How do you hold on to a surface that is greasy and polar at once? The site before us is mostly helical, and its leucines, isoleucines and methionine lie right beside amides, hydroxyls and acids. A binder has to cover the hydrocarbon without burying polar groups that then have no partner.

Our target is a phage tail assembly protein from Allobaculum stercoricanis, or possibly one domain of it: MAQKFSFKKLKKAIFPVELPDGTTVTLREPTKAELEAINDAGQQEDMVSLLALALSANLEGKTFSAEDFDEFSVTELLQFSQAYTDFINELYPKN

We start from an 80-residue helical minibinder: SMTPEEFMRIFSERAAEFAEQGNPYYRMAVYFTLALFRLFAREMEEAAERGGLTEEERREREELQRALREFEELREELNA

Backbone model:
Amino acid sequence: MAQKFSFKKLKKAIFPVELPDGTTVTLREPTKAELEAINDAGQQEDMVSLLALALSANLEGKTFSAEDFDEFSVTELLQFSQAYTDFINELYPKN
Amino acid sequence: SMTPEEFMRIFSERAAEFAEQGNPYYRMAVYFTLALFRLFAREMEEAAERGGLTEEERREREELQRALREFEELREELNA
């Protein structure tokens, strides 16, 4: 009998983030549909929507919008983006 | 704290790594980097309007504008 493949048993990377207001979101790898939406926002030069969509790929079911960035400093966004791209890079480790 | 020059180097290197890997997130990395560089450039221009920039800050602005053009070219290639 062939071994059963299970999506639930896949090891899934997470990235816990504490927002400036003290709340926590646990980011995950975007789904294929979410990645397509992120790329569409980038192609349309909608940079704030791109960032909001990346943050919305979380385990808590929280949805972020352009308005949520009004409370973020530029430095916070830059440092978060470094950490996020590190997380994404780890999904595809290379030598 | 990290300087604009350090951020630009880190994100540019990350995008190049994704391209070399054939990483499916390469397109996202380019757009994300461009979005953040534009946000940082906007903040620098607002600071310049309020009180001007030091010589070092002017150099950082020029480097940021060069990086922006590079990533805008990458985006155009991705959309071609």

Everything here, structures and binding effects alike, is computed rather than measured.

At the outset, the binder's first helix lies along the target from Leu78 to Asn89, a loop reaches the target's Tyr92, and the second helix crosses the target's Asn39, Met47 and Leu50. Each round swaps binder residues in the best design so far, which we call the baseline.

We begin with Tyr25→Asn and Leu36→Glu, and with these the binder is predicted to bind less avidly. Tyr25, in the loop, hydrogen-bonds to the target's Glu29 and rests against its Leu35, Ile88 and Leu91. Leu36, in the second helix, meets the target's Leu78 and Ser81. The variant cannot be placed reliably. Losing a ring or bringing a charge to a leucine could each be responsible, and we keep neither swap.

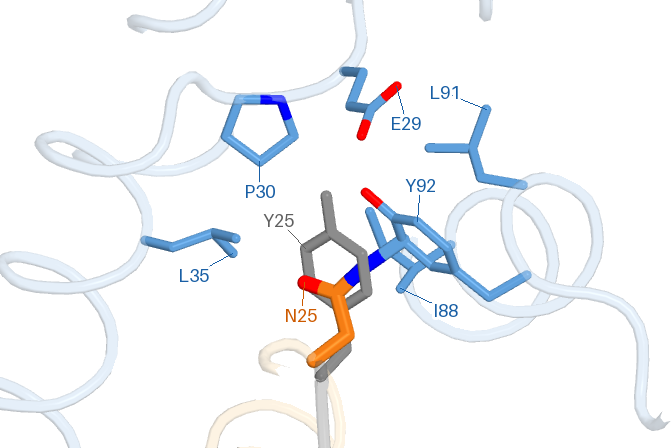
Tyr25→Asn near the target's Glu29, Leu35 and Ile88, with the old side chain gray, the new one orange and target residues blue. In every panel, a dashed line is a polar contact in that particular model; the description keeps to bonds found in a majority of the models.

Next we evaluate Tyr31→Trp, and the computed call is unfavorable. Tyr31, on the second helix, lies over the target's Asn39, Gly42 and Gln43. A glycine leaves room for a ring to approach the backbone, but perhaps not for an indole. No trustworthy pose emerges, so tyrosine stays.

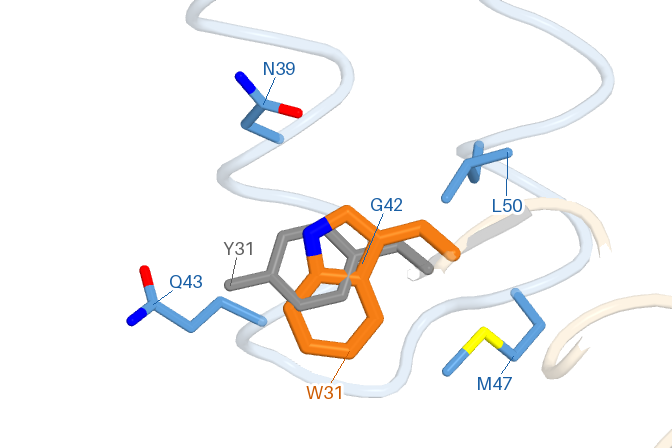
Tyr31→Trp beside the target's Asn39, Gly42 and Gln43.

Now Phe11→Val with Met28→Gly. The predicted verdict is a loss. Phe11, on the first helix, covers the target's Ser81, Gln82 and Thr85, while Met28, on the second, reaches its Leu35, Ile38 and Ile88. Both swaps remove nonpolar bulk, and glycine also tends to loosen a helix. With no dependable pose we cannot divide the blame, and the baseline stands.

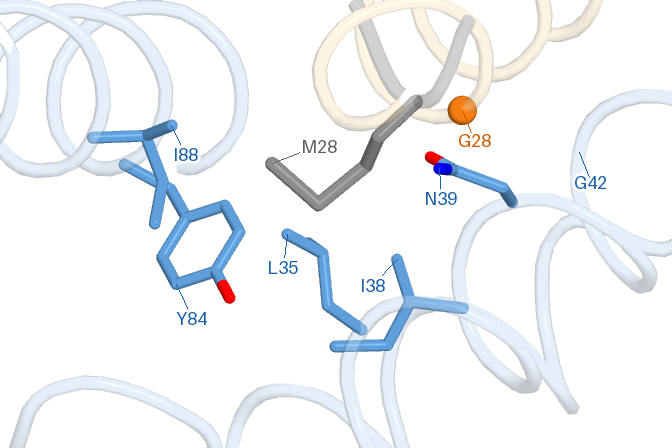
Met28→Gly among the target's Leu35, Ile38 and Ile88.

Phe7→Asn with Arg38→Tyr is predicted to be binding-neutral. On the first helix, position 7 trades packing against the target's Leu78 for a hydrogen bond to its Gln82. Arg38, on the second, only grazes the target's Glu45 and Met47, and tyrosine finds no lasting partner. The new bond may offset the lost packing, but we carry nothing forward.

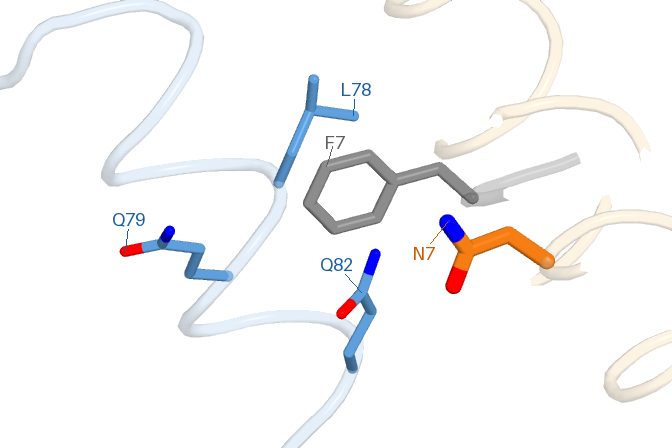
Phe7→Asn near the target's Leu78, Gln79 and Gln82.

For the Ala35→Ser variant, the predicted strength of binding grows. Alanine, on the second helix, touches the target's Met47, and serine reaches its Leu51 as well. The whole binder shifts, bringing its Phe32 to the target's Phe80 and drawing its Leu39 off the target's Leu77. We see no hydrogen bond from the new hydroxyl, so the benefit may lie in that reseating. Ser35 enters the baseline.

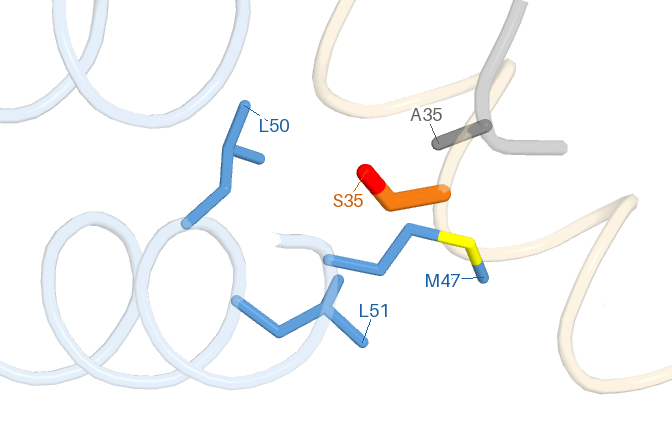
Ala35→Ser beside the target's Met47, Leu50 and Leu51.

Taken alone, Phe32→Met is expected to bind far more tightly than the baseline. The phenylalanine, one turn before Ser35, sits among the target's Leu50, Leu51, Ala54, Phe80 and Tyr84. Methionine lies against the target's Ser81 and Thr85 instead. The pose moves again: the binder's Phe11 picks up the target's Ser81 and Gln82, and its Arg14 hydrogen-bonds to the backbone of the target's Thr85. A ring among hydrophobes looks ideal, yet a flexible chain may let the surrounding helices settle better. We keep Met32.

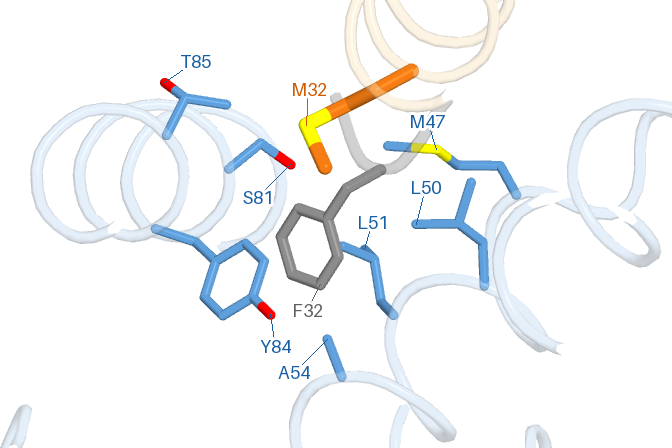
Phe32→Met amid the target's Leu50, Leu51, Ser81, Tyr84 and Thr85.

With Arg14→Met, Phe18→Met and Leu34→Ile, the binder is predicted to bind less avidly. On the first helix, position 14 loses that backbone hydrogen bond and a salt bridge to the target's Asp86, though methionine packs against its Thr85 and Asn89. Phe18 covers the target's Ile88 and Asn89, whereas Met18 only brushes the latter. Position 34 stays out of the interface. Either methionine could be costly, and we drop all three swaps.

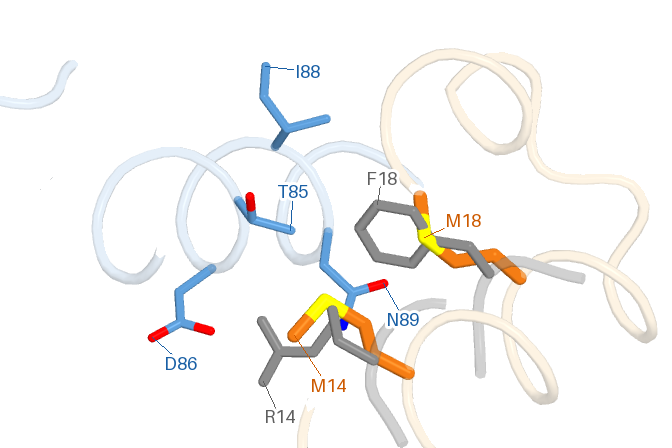
Arg14→Met and Phe18→Met along the target's Thr85, Asp86, Ile88 and Asn89.

We evaluate Met2→Lys, and the computed call is neutral. Both side chains, at the binder's amino-terminal end, just skim the target's Gln82. So peripheral a position probably has little to offer by itself, and the baseline is unchanged.

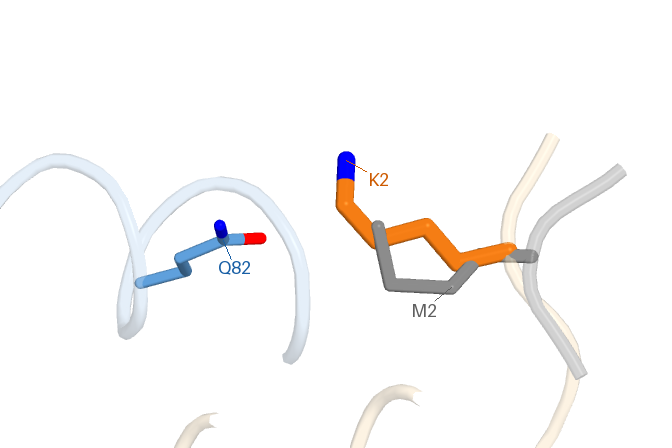
Met2→Lys near the target's Gln82.

Then come Phe7→Tyr and Met32→Phe. The predicted verdict is a large loss. Tyrosine keeps the contact with the target's Leu78, and Phe32 extends to its Leu50, Leu51 and Tyr84. The binder's Glu72 also ends up near the target's Glu45, where like charges would repel. Given the earlier result at position 32, we suspect the returning ring, and we discard both swaps.

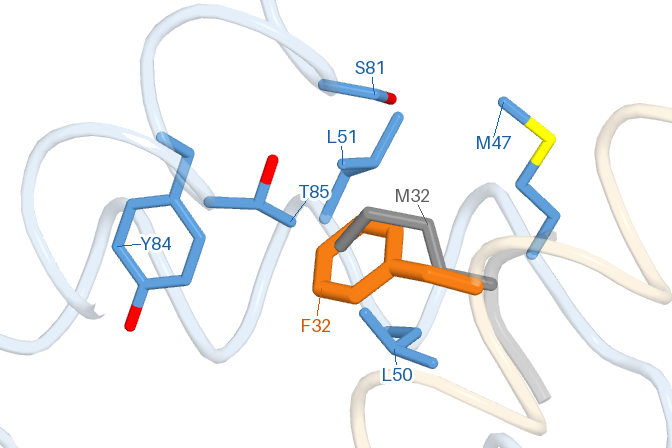
Met32→Phe among the target's Leu50, Leu51, Ser81 and Tyr84.

Ala29→Val with Phe40→Leu, both on the second helix, is a predicted gain for binding. Valine comes just within reach of the target's Thr85, which alanine does not. Position 40 loses its steady contact with the target's Leu78, while the binder's Phe7 gains the target's Gln79. These contacts do not really explain the improvement or tell us which swap supplies it. Both join the baseline.

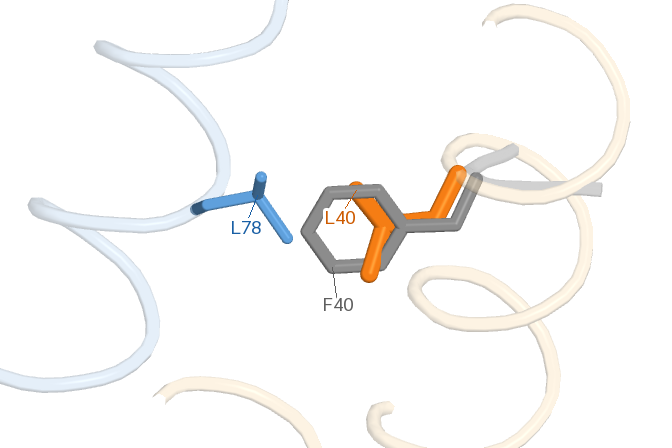
Phe40→Leu beside the target's Leu78.

For the variant with Leu36→Ile, Arg38→Pro and Asn79→Asp, the predicted strength of binding shrinks. Isoleucine keeps leucine's partners, the target's Met47, Leu78 and Ser81. Position 79, on the third helix, hardly meets the target's Gln43 either way. But Arg38 now has a salt bridge to the target's Glu45, and proline removes it while probably straining the helix. That makes proline a plausible culprit, and the set is rejected.

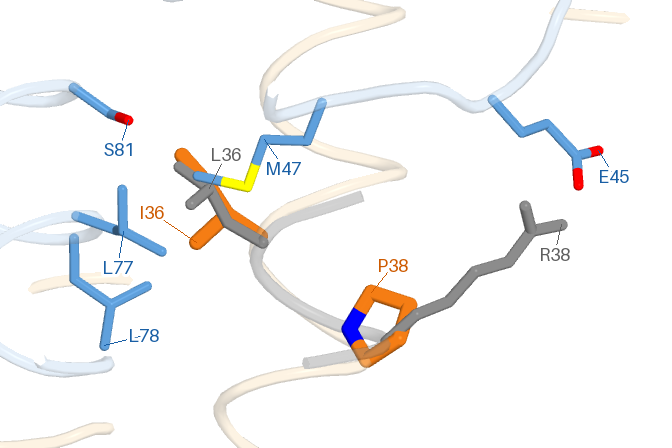
Leu36→Ile and Arg38→Pro near the target's Glu45, Met47, Leu78 and Ser81.

Taken alone, Met32→Phe is expected to bind far less tightly than the baseline. The ring retains methionine's contacts with the target's Ser81 and Thr85, and adds its Leu50, Leu51 and Tyr84. This time no other swap can share the blame. Touching more of the target need not mean fitting it better, and we infer that the rigid ring is awkward here. Methionine stays.

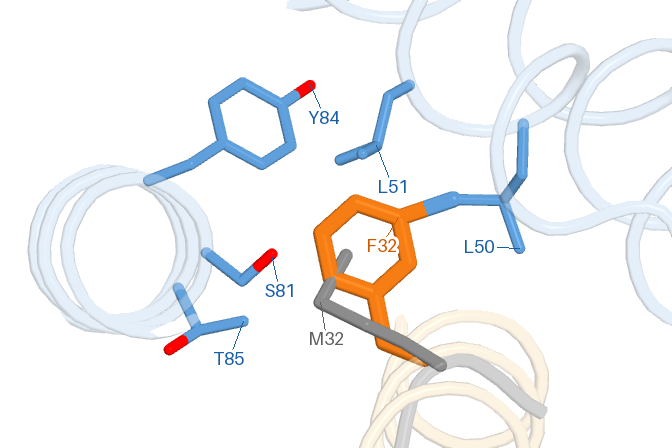
Met32→Phe between the target's Leu50, Leu51, Tyr84 and Thr85.

With Met2→Lys, Phe7→Tyr and Glu72→Arg, the binder is predicted to bind more avidly. Lys2 still only skims the target's Gln82, and Tyr7 holds its Leu78 but lets go of its Gln79. Position 72, on the third helix, makes no steady contact before or after. Direct contacts explain little, though added positive charge might suit the target's Glu45 and other acids. We adopt all three without crediting any one.

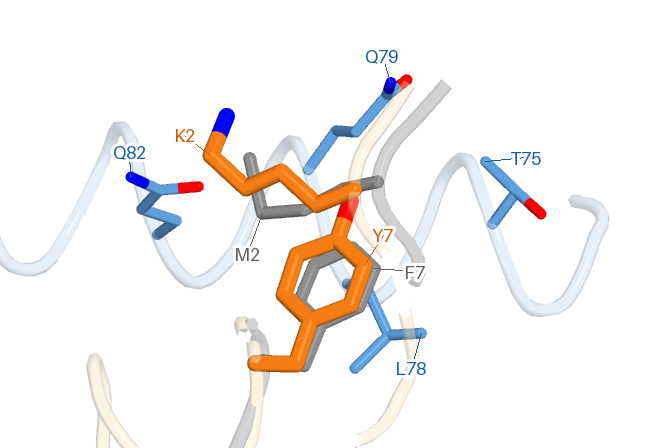
Phe7→Tyr and Met2→Lys near the target's Leu78, Gln79 and Gln82.

We evaluate Tyr7→Trp with Ile10→Tyr, and the computed call is favorable. Tryptophan spreads from the target's Leu78 onto its Gln79 and Gln82. One turn along, Ile10 simply leans on that Gln82. Tyr10 hydrogen-bonds to its backbone and to the target's Asp86, and also covers the target's Thr85. Meanwhile the binder's Arg14 gives up its salt bridge and backbone hydrogen bond. Aromatics with polar groups seem to suit this mixed surface, and the pair goes forward together.

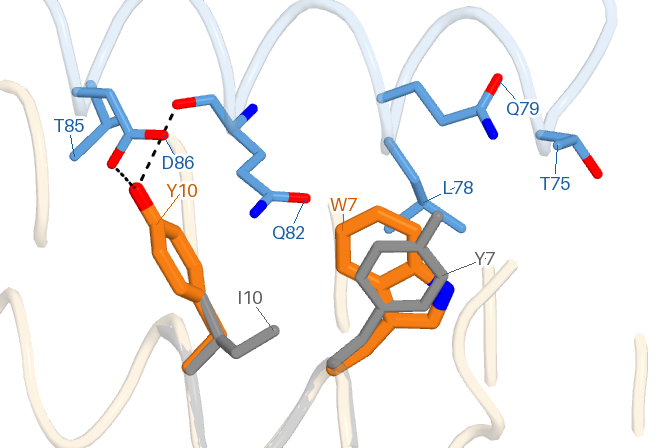
Tyr7→Trp and Ile10→Tyr along the target's Leu78, Gln79, Gln82, Thr85 and Asp86.

Now Arg14→Met by itself. The predicted verdict is neutral. In this baseline arginine merely rests on the target's Thr85, and methionine does the same while adding its Asn89. With Tyr10 engaging the target's Asp86, the charge appears dispensable, although it may have mattered earlier. We leave arginine in place.

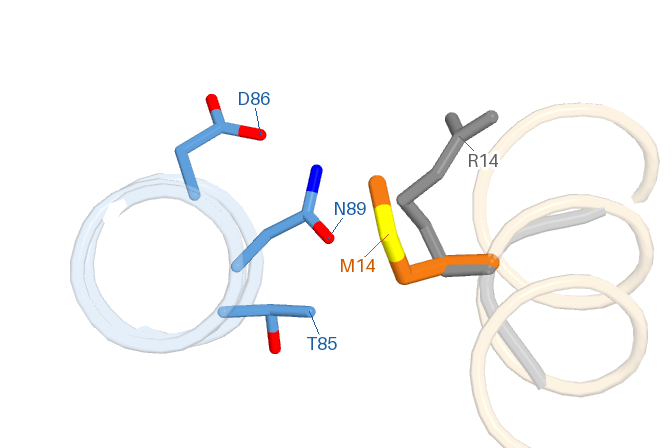
Arg14→Met near the target's Thr85, Asp86 and Asn89.

Trp7→Tyr with Met32→Phe is a large predicted loss for binding. Position 7 withdraws from the target's Gln79 and Gln82, keeping only its Leu78, and Phe32 again reaches the target's Leu50 and Leu51. The swap at 32 has been very costly alone, so we cannot say what the smaller ring at 7 contributes. Neither is kept.

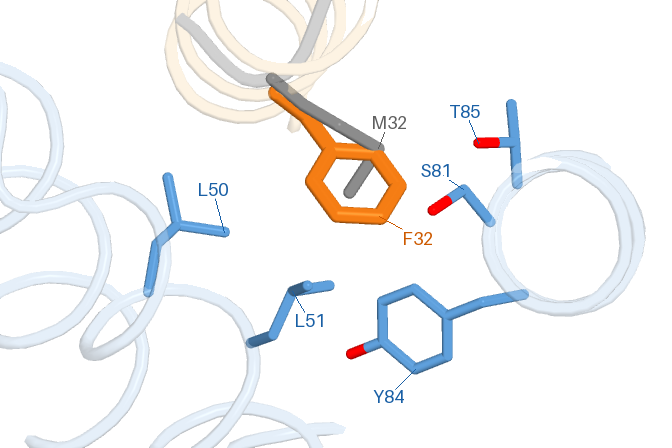
Met32→Phe against the target's Leu50, Leu51 and Ser81.

For the variant with Trp7→Tyr, Arg14→Met and Tyr31→Ala, the predicted strength of binding shrinks sharply. Tyr7 again covers only the target's Leu78, and Met14 meets its Thr85 and Asn89. Alanine at 31 keeps the target's Gly42 but abandons its Asn39 and Gln43. Since Met14 alone is neutral, the lost aromatic surface at 7, 31 or both is the likely cause. The baseline holds.

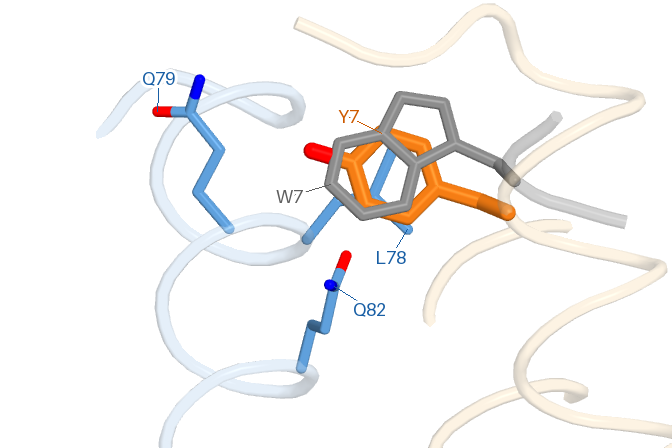
Trp7→Tyr beside the target's Leu78, Gln79 and Gln82.

That brings us to the best design of the series: SKTPEEWMRYFSERAAEFAEQGNPYYRMVVYMTLSLFRLLAREMEEAAERGGLTEEERREREELQRALREFRELREELNA

It carries Met2→Lys, Phe7→Trp, Ile10→Tyr, Ala29→Val, Phe32→Met, Ala35→Ser, Phe40→Leu and Glu72→Arg. It is predicted to bind far better than the start, with a confidently modelled interface.

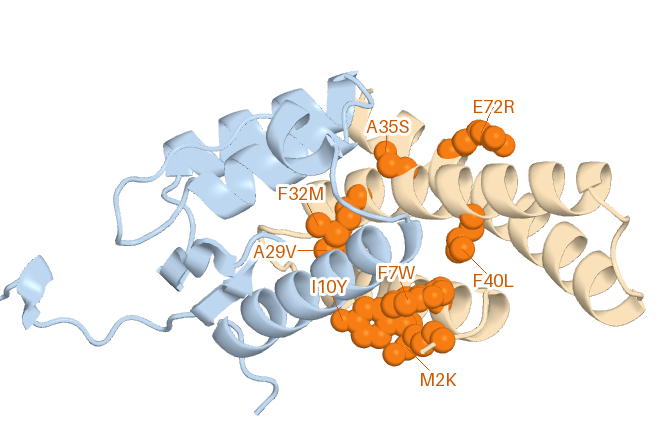
The whole final complex, with the target pale blue, the binder pale orange and side chains that differ from the start as orange spheres.

So what does this target want? Most clearly, the predictions favor flexible methionine over phenylalanine at binder position 32, beside the target's Ser81. They favor serine over alanine at 35, by the target's Met47, and tyrosine over tryptophan at 31, above its Gly42. Along the target's stretch from Leu78 to Asp86, they favor Trp7 and Tyr10 as a pair, combining broad packing with hydrogen bonds.

On the evidence of grouped swaps only, they also favor keeping the binder's Phe11, Phe18, Tyr25, Met28 and Leu36, which cover the target's Gln82, Ile88, Leu35, Ile38 and Leu78, respectively. Arginines at 38 and 75 offer the target's Glu45 a complementary charge, while position 14 can be arginine or methionine once Tyr10 is present. The predictions argue against stripping bulk from the packing positions, putting an acid at 36, or placing glycine at 28 or proline at 38. Above all, they argue against a phenylalanine at 32, however much of the target it touches.